Q: The target is an Amycolatopsis protein with a PadR transcription regulator N-terminal domain: MRSTREMRKLAAVLLAGTAEARFYGDDLRRATHVHRRRLYPLLTLLLERGWLTDGWDGPAPAEPKRYFVLTDVGRRELARP

The starting antibody Fv is: VH: EVKLEESGGGLVQPGGSLKLSCAASGFTISDYSMSWVRQTPDKRLELVAATFGDRGTTYYPDSVKGRFTISRDRAKNTLYLQMSSLKSEDTAMYYCTRGSRTRDSQFAYWGQGTLVTVSA VL: DIVMTQSQKFMSTSVGDRVTVTCKASQNVYMFLAWYQQKPGQSPKGLIYSATFRLSGVPDRFIGSGSGTDFTLTISNVQSGDLAEYFCQQSFTVPFTFGAGTKLELK

How does it sit?

A: All structures and binding changes here are computed, not measured. Numbering runs sequentially along each chain, and residues without a VH or VL label are the target's. VL covers the helix bearing Tyr40, Thr44 and Glu48, both chains meet strand residues Trp56 and Arg66, and VH extends over Asp57 and Pro64.

Q: VH Arg55 pairs with Asp57 near Arg22, VH Arg103 pairs with Glu48, and VL Phe53 rests against Glu48. With VH arginine 55 to isoleucine, VH arginine 103 to isoleucine and VL phenylalanine 53 to proline, does the candidate hold on as well?

A: No, it is predicted to hold less well. Neither isoleucine finds a partner, the proline only grazes Glu48, and VH Asp54 loses its salt bridge to Arg22. Stripping polar contacts without replacing them probably hurts.

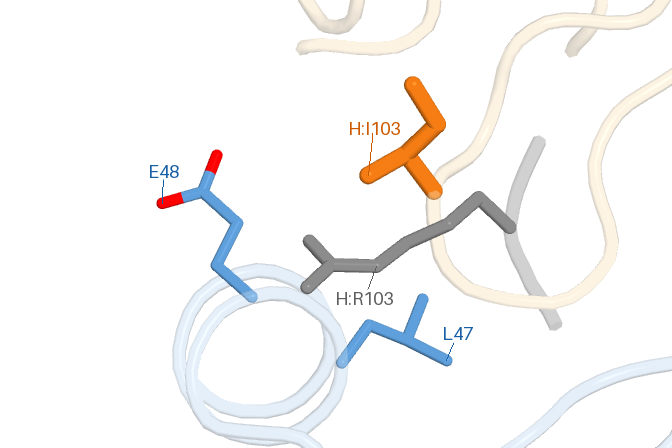
VH arginine 103 to isoleucine near Leu47 and Glu48, with the old side chain gray, the new orange and the target blue. Each close-up shows one of several predicted models, with close polar atoms joined by dashes; the description keeps to bonds found in a majority of the models.

Q: In CDR-H3, VH Asp104 pairs with Arg66 near target Asp54, while VL Phe96 touches Trp56. What would you expect from VH aspartate 104 to arginine with VL phenylalanine 96 to tyrosine?

A: Much weaker binding is expected. No reliable pose emerges, though arginine might repel Arg66.

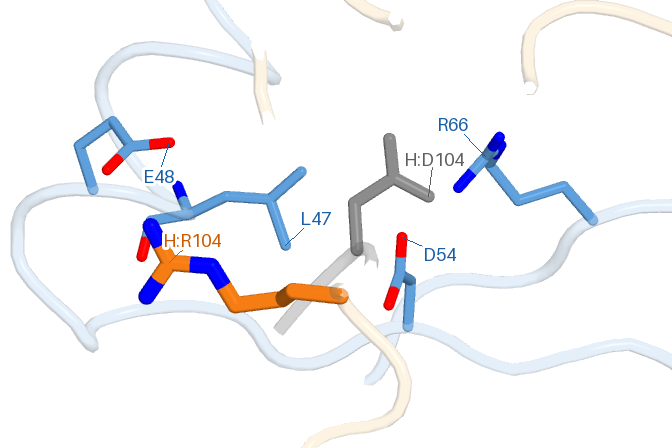
VH aspartate 104 to arginine, overlaid on the earlier pose near Asp54 and Arg66.

Q: VH Phe52 touches Trp56 and Pro64, VL Phe32 touches Tyr40 and Arg66, and the VL Ser91 backbone bonds to Arg66. Say we make VH phenylalanine 52, VL phenylalanine 32 and VL serine 91 all leucine. Gain, loss or no change?

A: A large predicted loss, with no dependable pose. Leucine may be a poor substitute for flat rings.

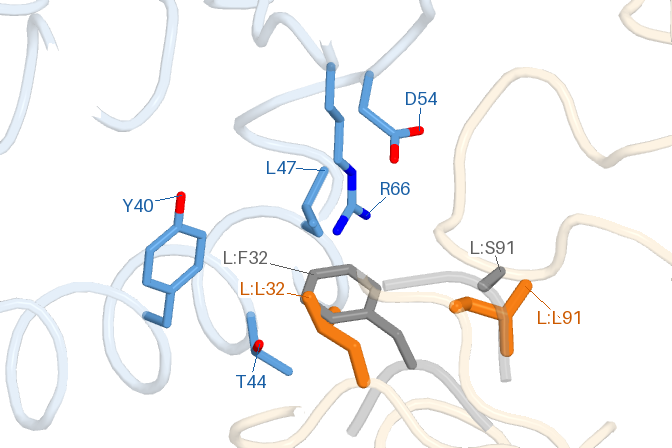
VL phenylalanine 32 and serine 91 to leucine, near Tyr40 and Arg66.

Q: VH Thr58 grazes Pro64, beside the CDR-H2 contacts of VH Phe52 and Arg55. Evaluate VH phenylalanine 52 to methionine, arginine 55 to asparagine and threonine 58 to arginine.

A: A worse binder, by prediction. Methionine keeps Trp56 and Pro64, but the new arginine finds no partner and VL Val94 leaves Glu63. Asparagine offers Asp57 a hydrogen bond, perhaps worth less than the salt bridge.

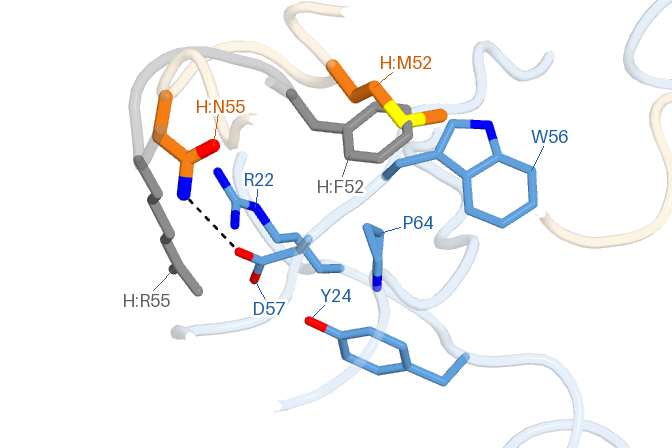
VH arginine 55 to asparagine and phenylalanine 52 to methionine, near Trp56, Asp57 and Pro64.

Q: VH Tyr59 lies against Glu63 and Pro64, while VH Asp104 and VL Phe32 flank Arg66. Going by predicted affinity, is VH tyrosine 59 to lysine, VH aspartate 104 to tyrosine and VL phenylalanine 32 to glutamine worth synthesizing?

A: No, it is predicted to bind far worse. The pose is too uncertain to assign blame.

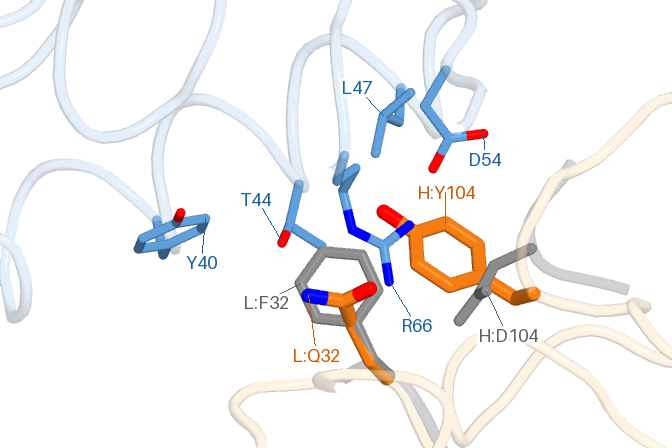
VH aspartate 104 to tyrosine and VL phenylalanine 32 to glutamine, overlaid on the earlier pose near Tyr40 and Arg66.

Q: VH Thr57 touches Asp57 and shares Pro64 with VH Phe52. Predict the effect of VH phenylalanine 52 to valine and threonine 57 to glycine.

A: Complex formation is predicted to be strongly disfavoured. Valine retains Trp56 and Pro64, and VH Gly53 gains a backbone bond to Trp56, but VH Gly57 merely brushes Gly58 and VH Arg103 loses its salt bridge. Smaller side chains likely cover this surface poorly.

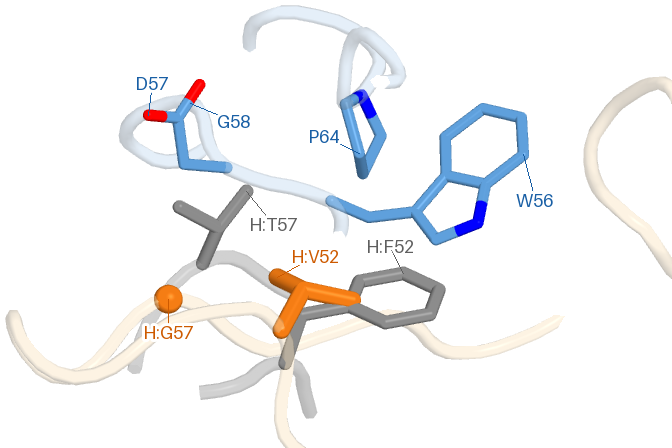
VH phenylalanine 52 to valine and threonine 57 to glycine, near Trp56, Asp57 and Pro64.

Q: With VH phenylalanine 52 to glycine and arginine 103 to tyrosine, at the Trp56 and Glu48 contacts respectively, does it hold on as well?

A: No, far less well in the model, which finds no convincing pose. Glycine leaves no side chain to cover Trp56, a possible cause.

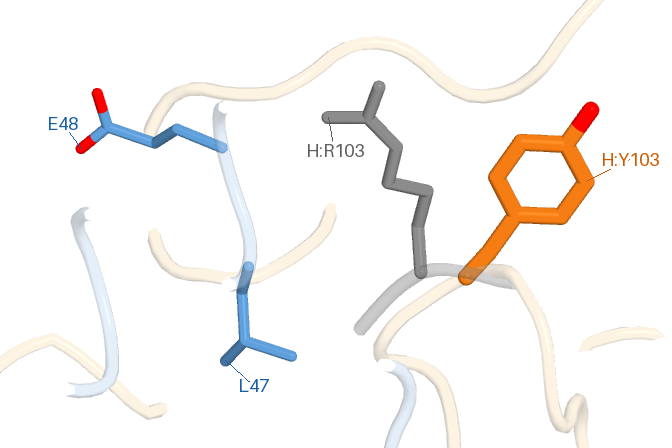
VH arginine 103 to tyrosine, near Leu47 and Glu48.

Q: VH Phe52, VL Tyr30 and VL Phe53 meet Trp56, Tyr40 and Glu48 respectively. What would you expect from VH phenylalanine 52 to tyrosine, VL tyrosine 30 to arginine and VL phenylalanine 53 to isoleucine?

A: The prediction is much weaker binding, without a trustworthy pose. The new arginine might be unwelcome near Arg36 and Arg37.

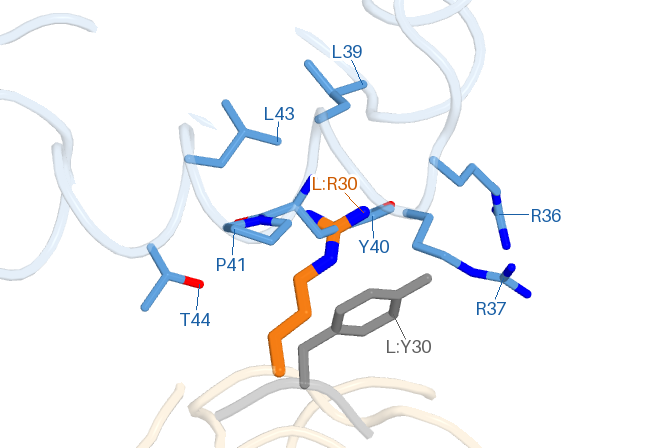
VL tyrosine 30 to arginine, overlaid on the earlier pose near Arg36, Arg37 and Tyr40.

Q: VH Asp31 has no stable contact, VH Thr57 touches Asp57 and Pro64, and VL Val94 touches Trp56 and Glu63. Say we make VH aspartate 31 to serine, VH threonine 57 to valine and VL valine 94 to leucine. Gain or loss?

A: A predicted gain, making this the current lead. Serine remains free, valine adds Gly58, and leucine spans Trp56 and Pro64. Better nonpolar packing may outweigh the salt bridges lost at Arg22 and Glu48, though no mutation is isolated.

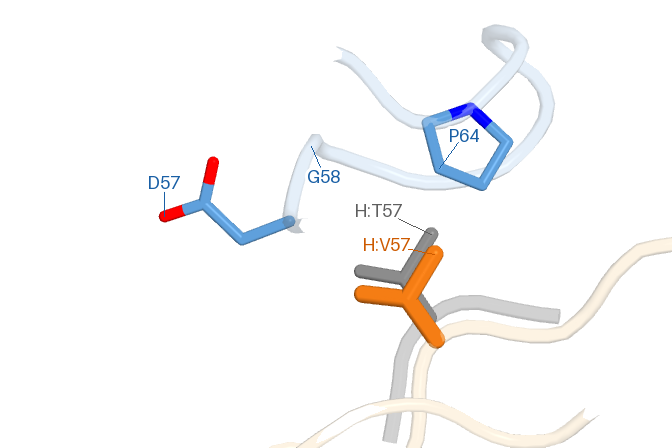
VH threonine 57 to valine, near Asp57, Gly58 and Pro64.

Q: In CDR-L1 of that lead, VL Asn28 grazes Arg37 and VL Phe32 touches Leu47 and Arg66. Evaluate VL asparagine 28 to glutamine with phenylalanine 32 to tyrosine.

A: A worse binder, as modelled. Glutamine stays peripheral, and tyrosine keeps Arg66 but loses Leu47. Its hydroxyl may fit poorly here.

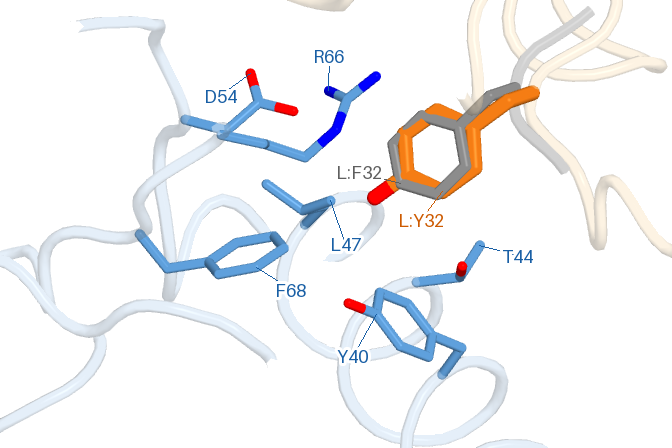
VL phenylalanine 32 to tyrosine, near Leu47 and Arg66.

Q: VH Phe52 and VL Phe96 share Trp56, and VH Arg103 now bonds to the Glu48 backbone. Is VH phenylalanine 52 to leucine, VH arginine 103 to histidine and VL phenylalanine 96 to glycine worth making?

A: No, it is expected to bind much worse. No pose is credible, possibly because Trp56 loses both rings.

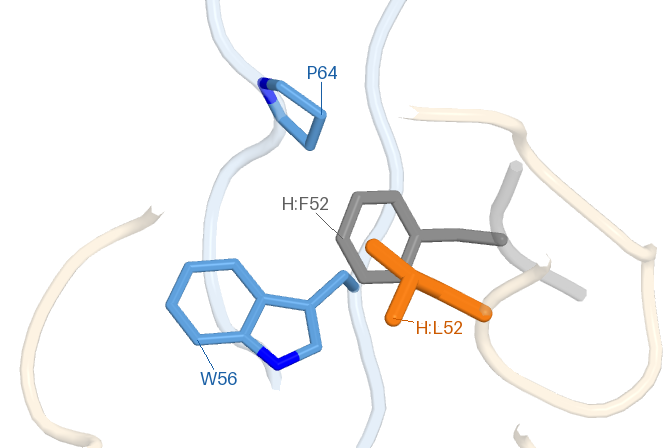
VH phenylalanine 52 to leucine, near Trp56 and Pro64.

Q: VH Arg101 lacks a stable partner, while VH Arg103 has that backbone bond. Predict the effect of VH arginine 101 to lysine and arginine 103 to serine.

A: Complex formation is predicted to be favoured, so this becomes the current lead. Lysine brushes Thr53, and serine touches Leu47 and hydrogen-bonds to target Asp54. VH Thr102 now meets Thr53 and pairs backbones with target Asp54, while VH Asp104 touches Gly55. Some packing on Pro41, Leu47 and Pro64 is lost elsewhere, but shorter side chains seem to let CDR-H3 settle against the strand.

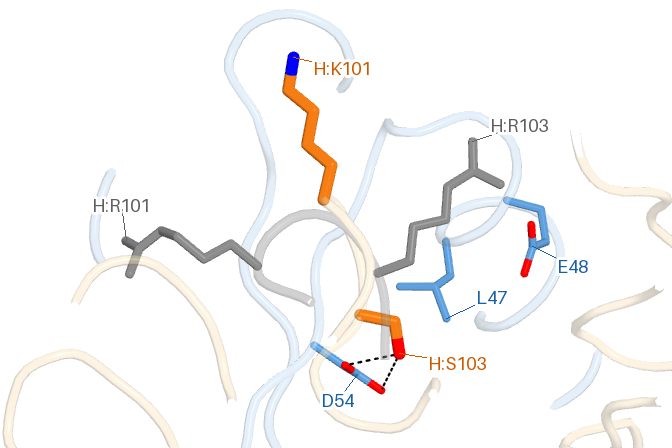
VH arginine 103 to serine and arginine 101 to lysine, near Leu47, Glu48 and target Asp54.

Q: VL Phe32 now contacts Tyr40, Thr44, Arg66 and Phe68, and VL Phe53 still meets Glu48. With VL phenylalanine 32 to glutamate and phenylalanine 53 to histidine, does it hold on as well?

A: No, the predicted hold is far weaker. Glutamate bonds to Thr44 and pairs with Arg66, but histidine disengages, VL Ser50 loses its bond to Glu48, and the VL Ser91 and Phe92 backbones release Arg66. A salt bridge apparently cannot make up for all that.

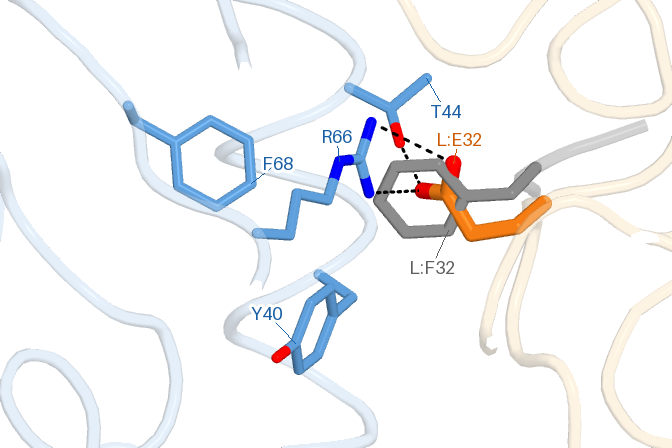
VL phenylalanine 32 to glutamate, near Tyr40, Thr44, Arg66 and Phe68.

Q: VH Ser103 bonds to target Asp54, VL Phe53 touches Glu48, and VL Ser91 holds Arg66. What would you expect from VH serine 103 to threonine, with VL phenylalanine 53 and serine 91 to tyrosine?

A: Much weaker binding is expected. Both tyrosines keep the old contacts, but threonine only grazes target Asp54, and VH Thr102 leaves the strand. The added methyl may crowd the loop.

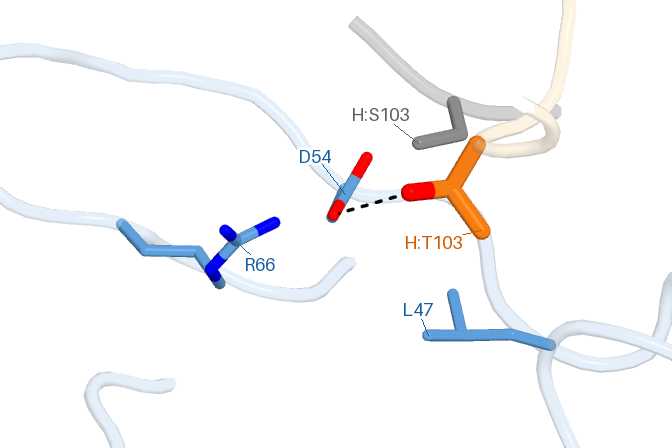
VH serine 103 to threonine, near Leu47, Arg66 and target Asp54.

Q: VH Tyr59 touches Glu63 and Pro64, VH Ser103 meets Leu47 and target Asp54, and VL Tyr30 spans Arg36, Arg37 and Tyr40. Say we make VH tyrosine 59 to tryptophan, VH serine 103 to alanine and VL tyrosine 30 to threonine. Gain or loss?

A: A large predicted loss. Tryptophan keeps only Pro64, and threonine only Tyr40. Alanine has no hydroxyl for target Asp54, which may explain why the neighbouring backbone bonds also disappear.

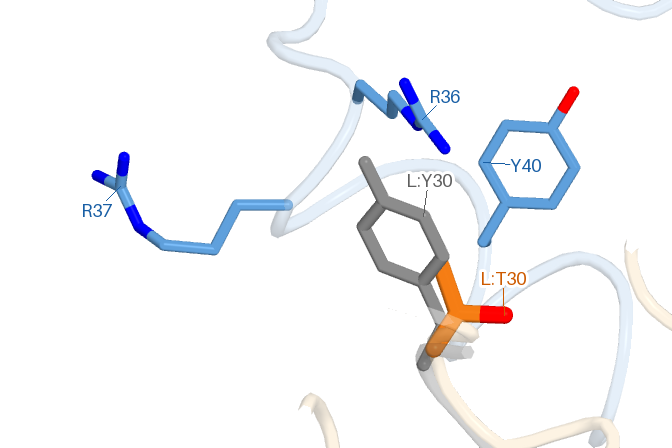
VL tyrosine 30 to threonine, near Arg36, Arg37 and Tyr40.

Q: In CDR-L3, VL Ser91 holds Arg66 and VL Phe96 touches Trp56. Evaluate VL serine 91 to aspartate with phenylalanine 96 to isoleucine.

A: A much worse predicted binder. Aspartate keeps the backbone bond without adding a salt bridge, and isoleucine misses Trp56. Packing on Pro41 and Pro64 returns, but VH Thr102 and Ser103 lose their bonds to target Asp54, which now lies near the like-charged VH Asp104. The disturbance appears to spread between chains.

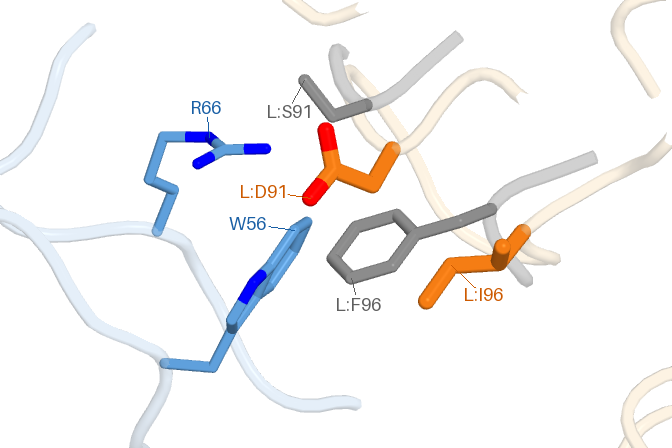
VL serine 91 to aspartate and phenylalanine 96 to isoleucine, near Trp56 and Arg66.

Q: Near that Arg66 bond, VL Thr93 grazes Trp56. Is VL serine 91 to tyrosine with threonine 93 to glutamine worth synthesizing?

A: No, it is predicted to bind worse. The bond survives, glutamine skims Trp56 and Arg66, and VH Asp104 pairs backbones with target Asp54, while VL Phe32 loses Phe68. These contacts do not clearly explain the drop.

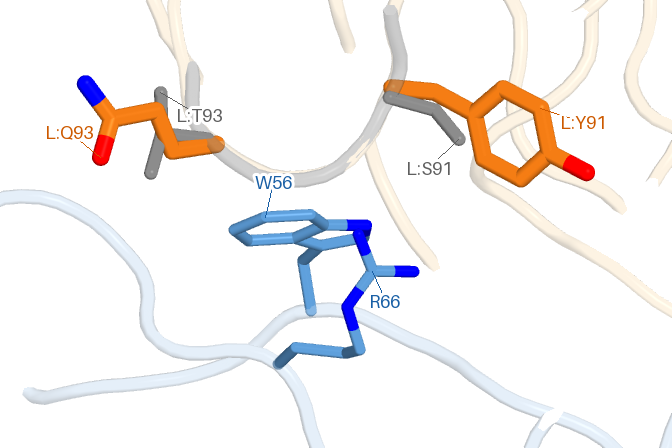
VL serine 91 to tyrosine and threonine 93 to glutamine, near Trp56 and Arg66.

Q: VH Asp54 is now unpartnered, VH Asp104 touches Gly55 and bonds through its backbone to target Asp54, and VH Gln106 bonds to Glu48. Predict the effect of VH aspartate 54 to glutamate, aspartate 104 to serine and glutamine 106 to arginine.

A: Complex formation is predicted to be favoured, giving a new current lead. Glutamate stays free, serine adds a bond to the target Asp54 backbone, and arginine forms a salt bridge with Glu48. VH Arg55 engages Asp57 and the Gly58 backbone, though VL Phe32 loses Phe68. A better charge match to this acidic patch is the likely reason.

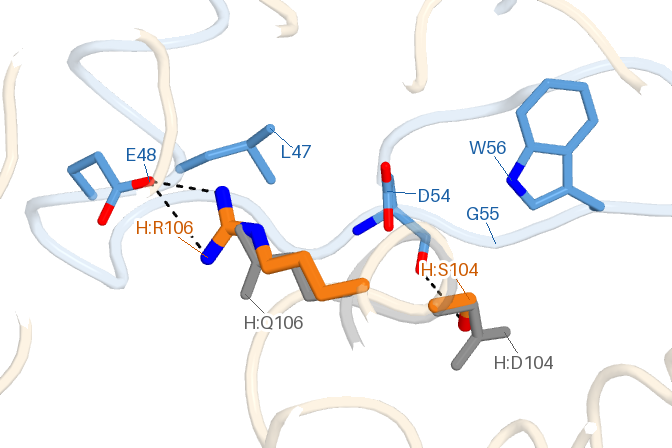
VH aspartate 104 to serine and glutamine 106 to arginine, near Glu48, Gly55 and target Asp54.

Q: Which design is best overall?

A: That one, carrying all three sets of accepted mutations. It has a confidently modelled interface and is predicted to bind far better than the start: VH: EVKLEESGGGLVQPGGSLKLSCAASGFTISSYSMSWVRQTPDKRLELVAATFGERGVTYYPDSVKGRFTISRDRAKNTLYLQMSSLKSEDTAMYYCTRGSKTSSSRFAYWGQGTLVTVSA VL: DIVMTQSQKFMSTSVGDRVTVTCKASQNVYMFLAWYQQKPGQSPKGLIYSATFRLSGVPDRFIGSGSGTDFTLTISNVQSGDLAEYFCQQSFTLPFTFGAGTKLELK

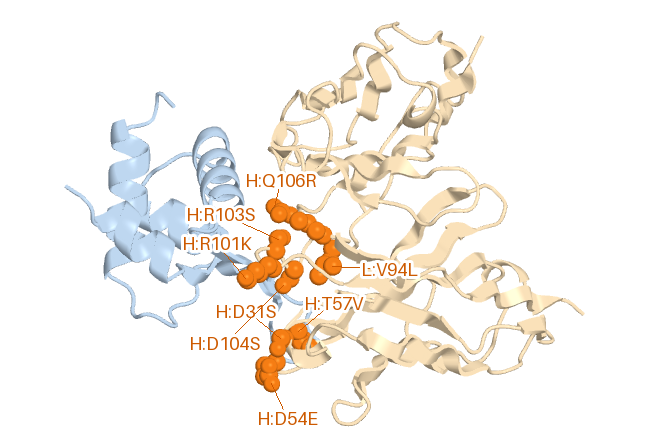
The final complex, with the target pale blue, the binder pale orange and changed side chains as orange spheres.

Q: What does this target want from a binder?

A: The predictions favour aromatic rings at VH 52 and VL 96 against Trp56, and at VL 30, 32 and 92 around Tyr40, with nonpolar VH Val57 and VL Leu94 beside Pro64. They favour serines at VH 103 to 105, bonding to target Asp54 alongside the VH Thr102 backbone, and arginines at VH 55 and 106 for Asp57 and Glu48. Arg66 is held by the VL 91 and 92 backbones.

They disfavour replacing VH Phe52 or VL Phe32, Phe53 or Phe96, enlarging VL Ser91, and putting bulky residues at VH 104. Since mutations always came in groups, each position's individual role remains an inference.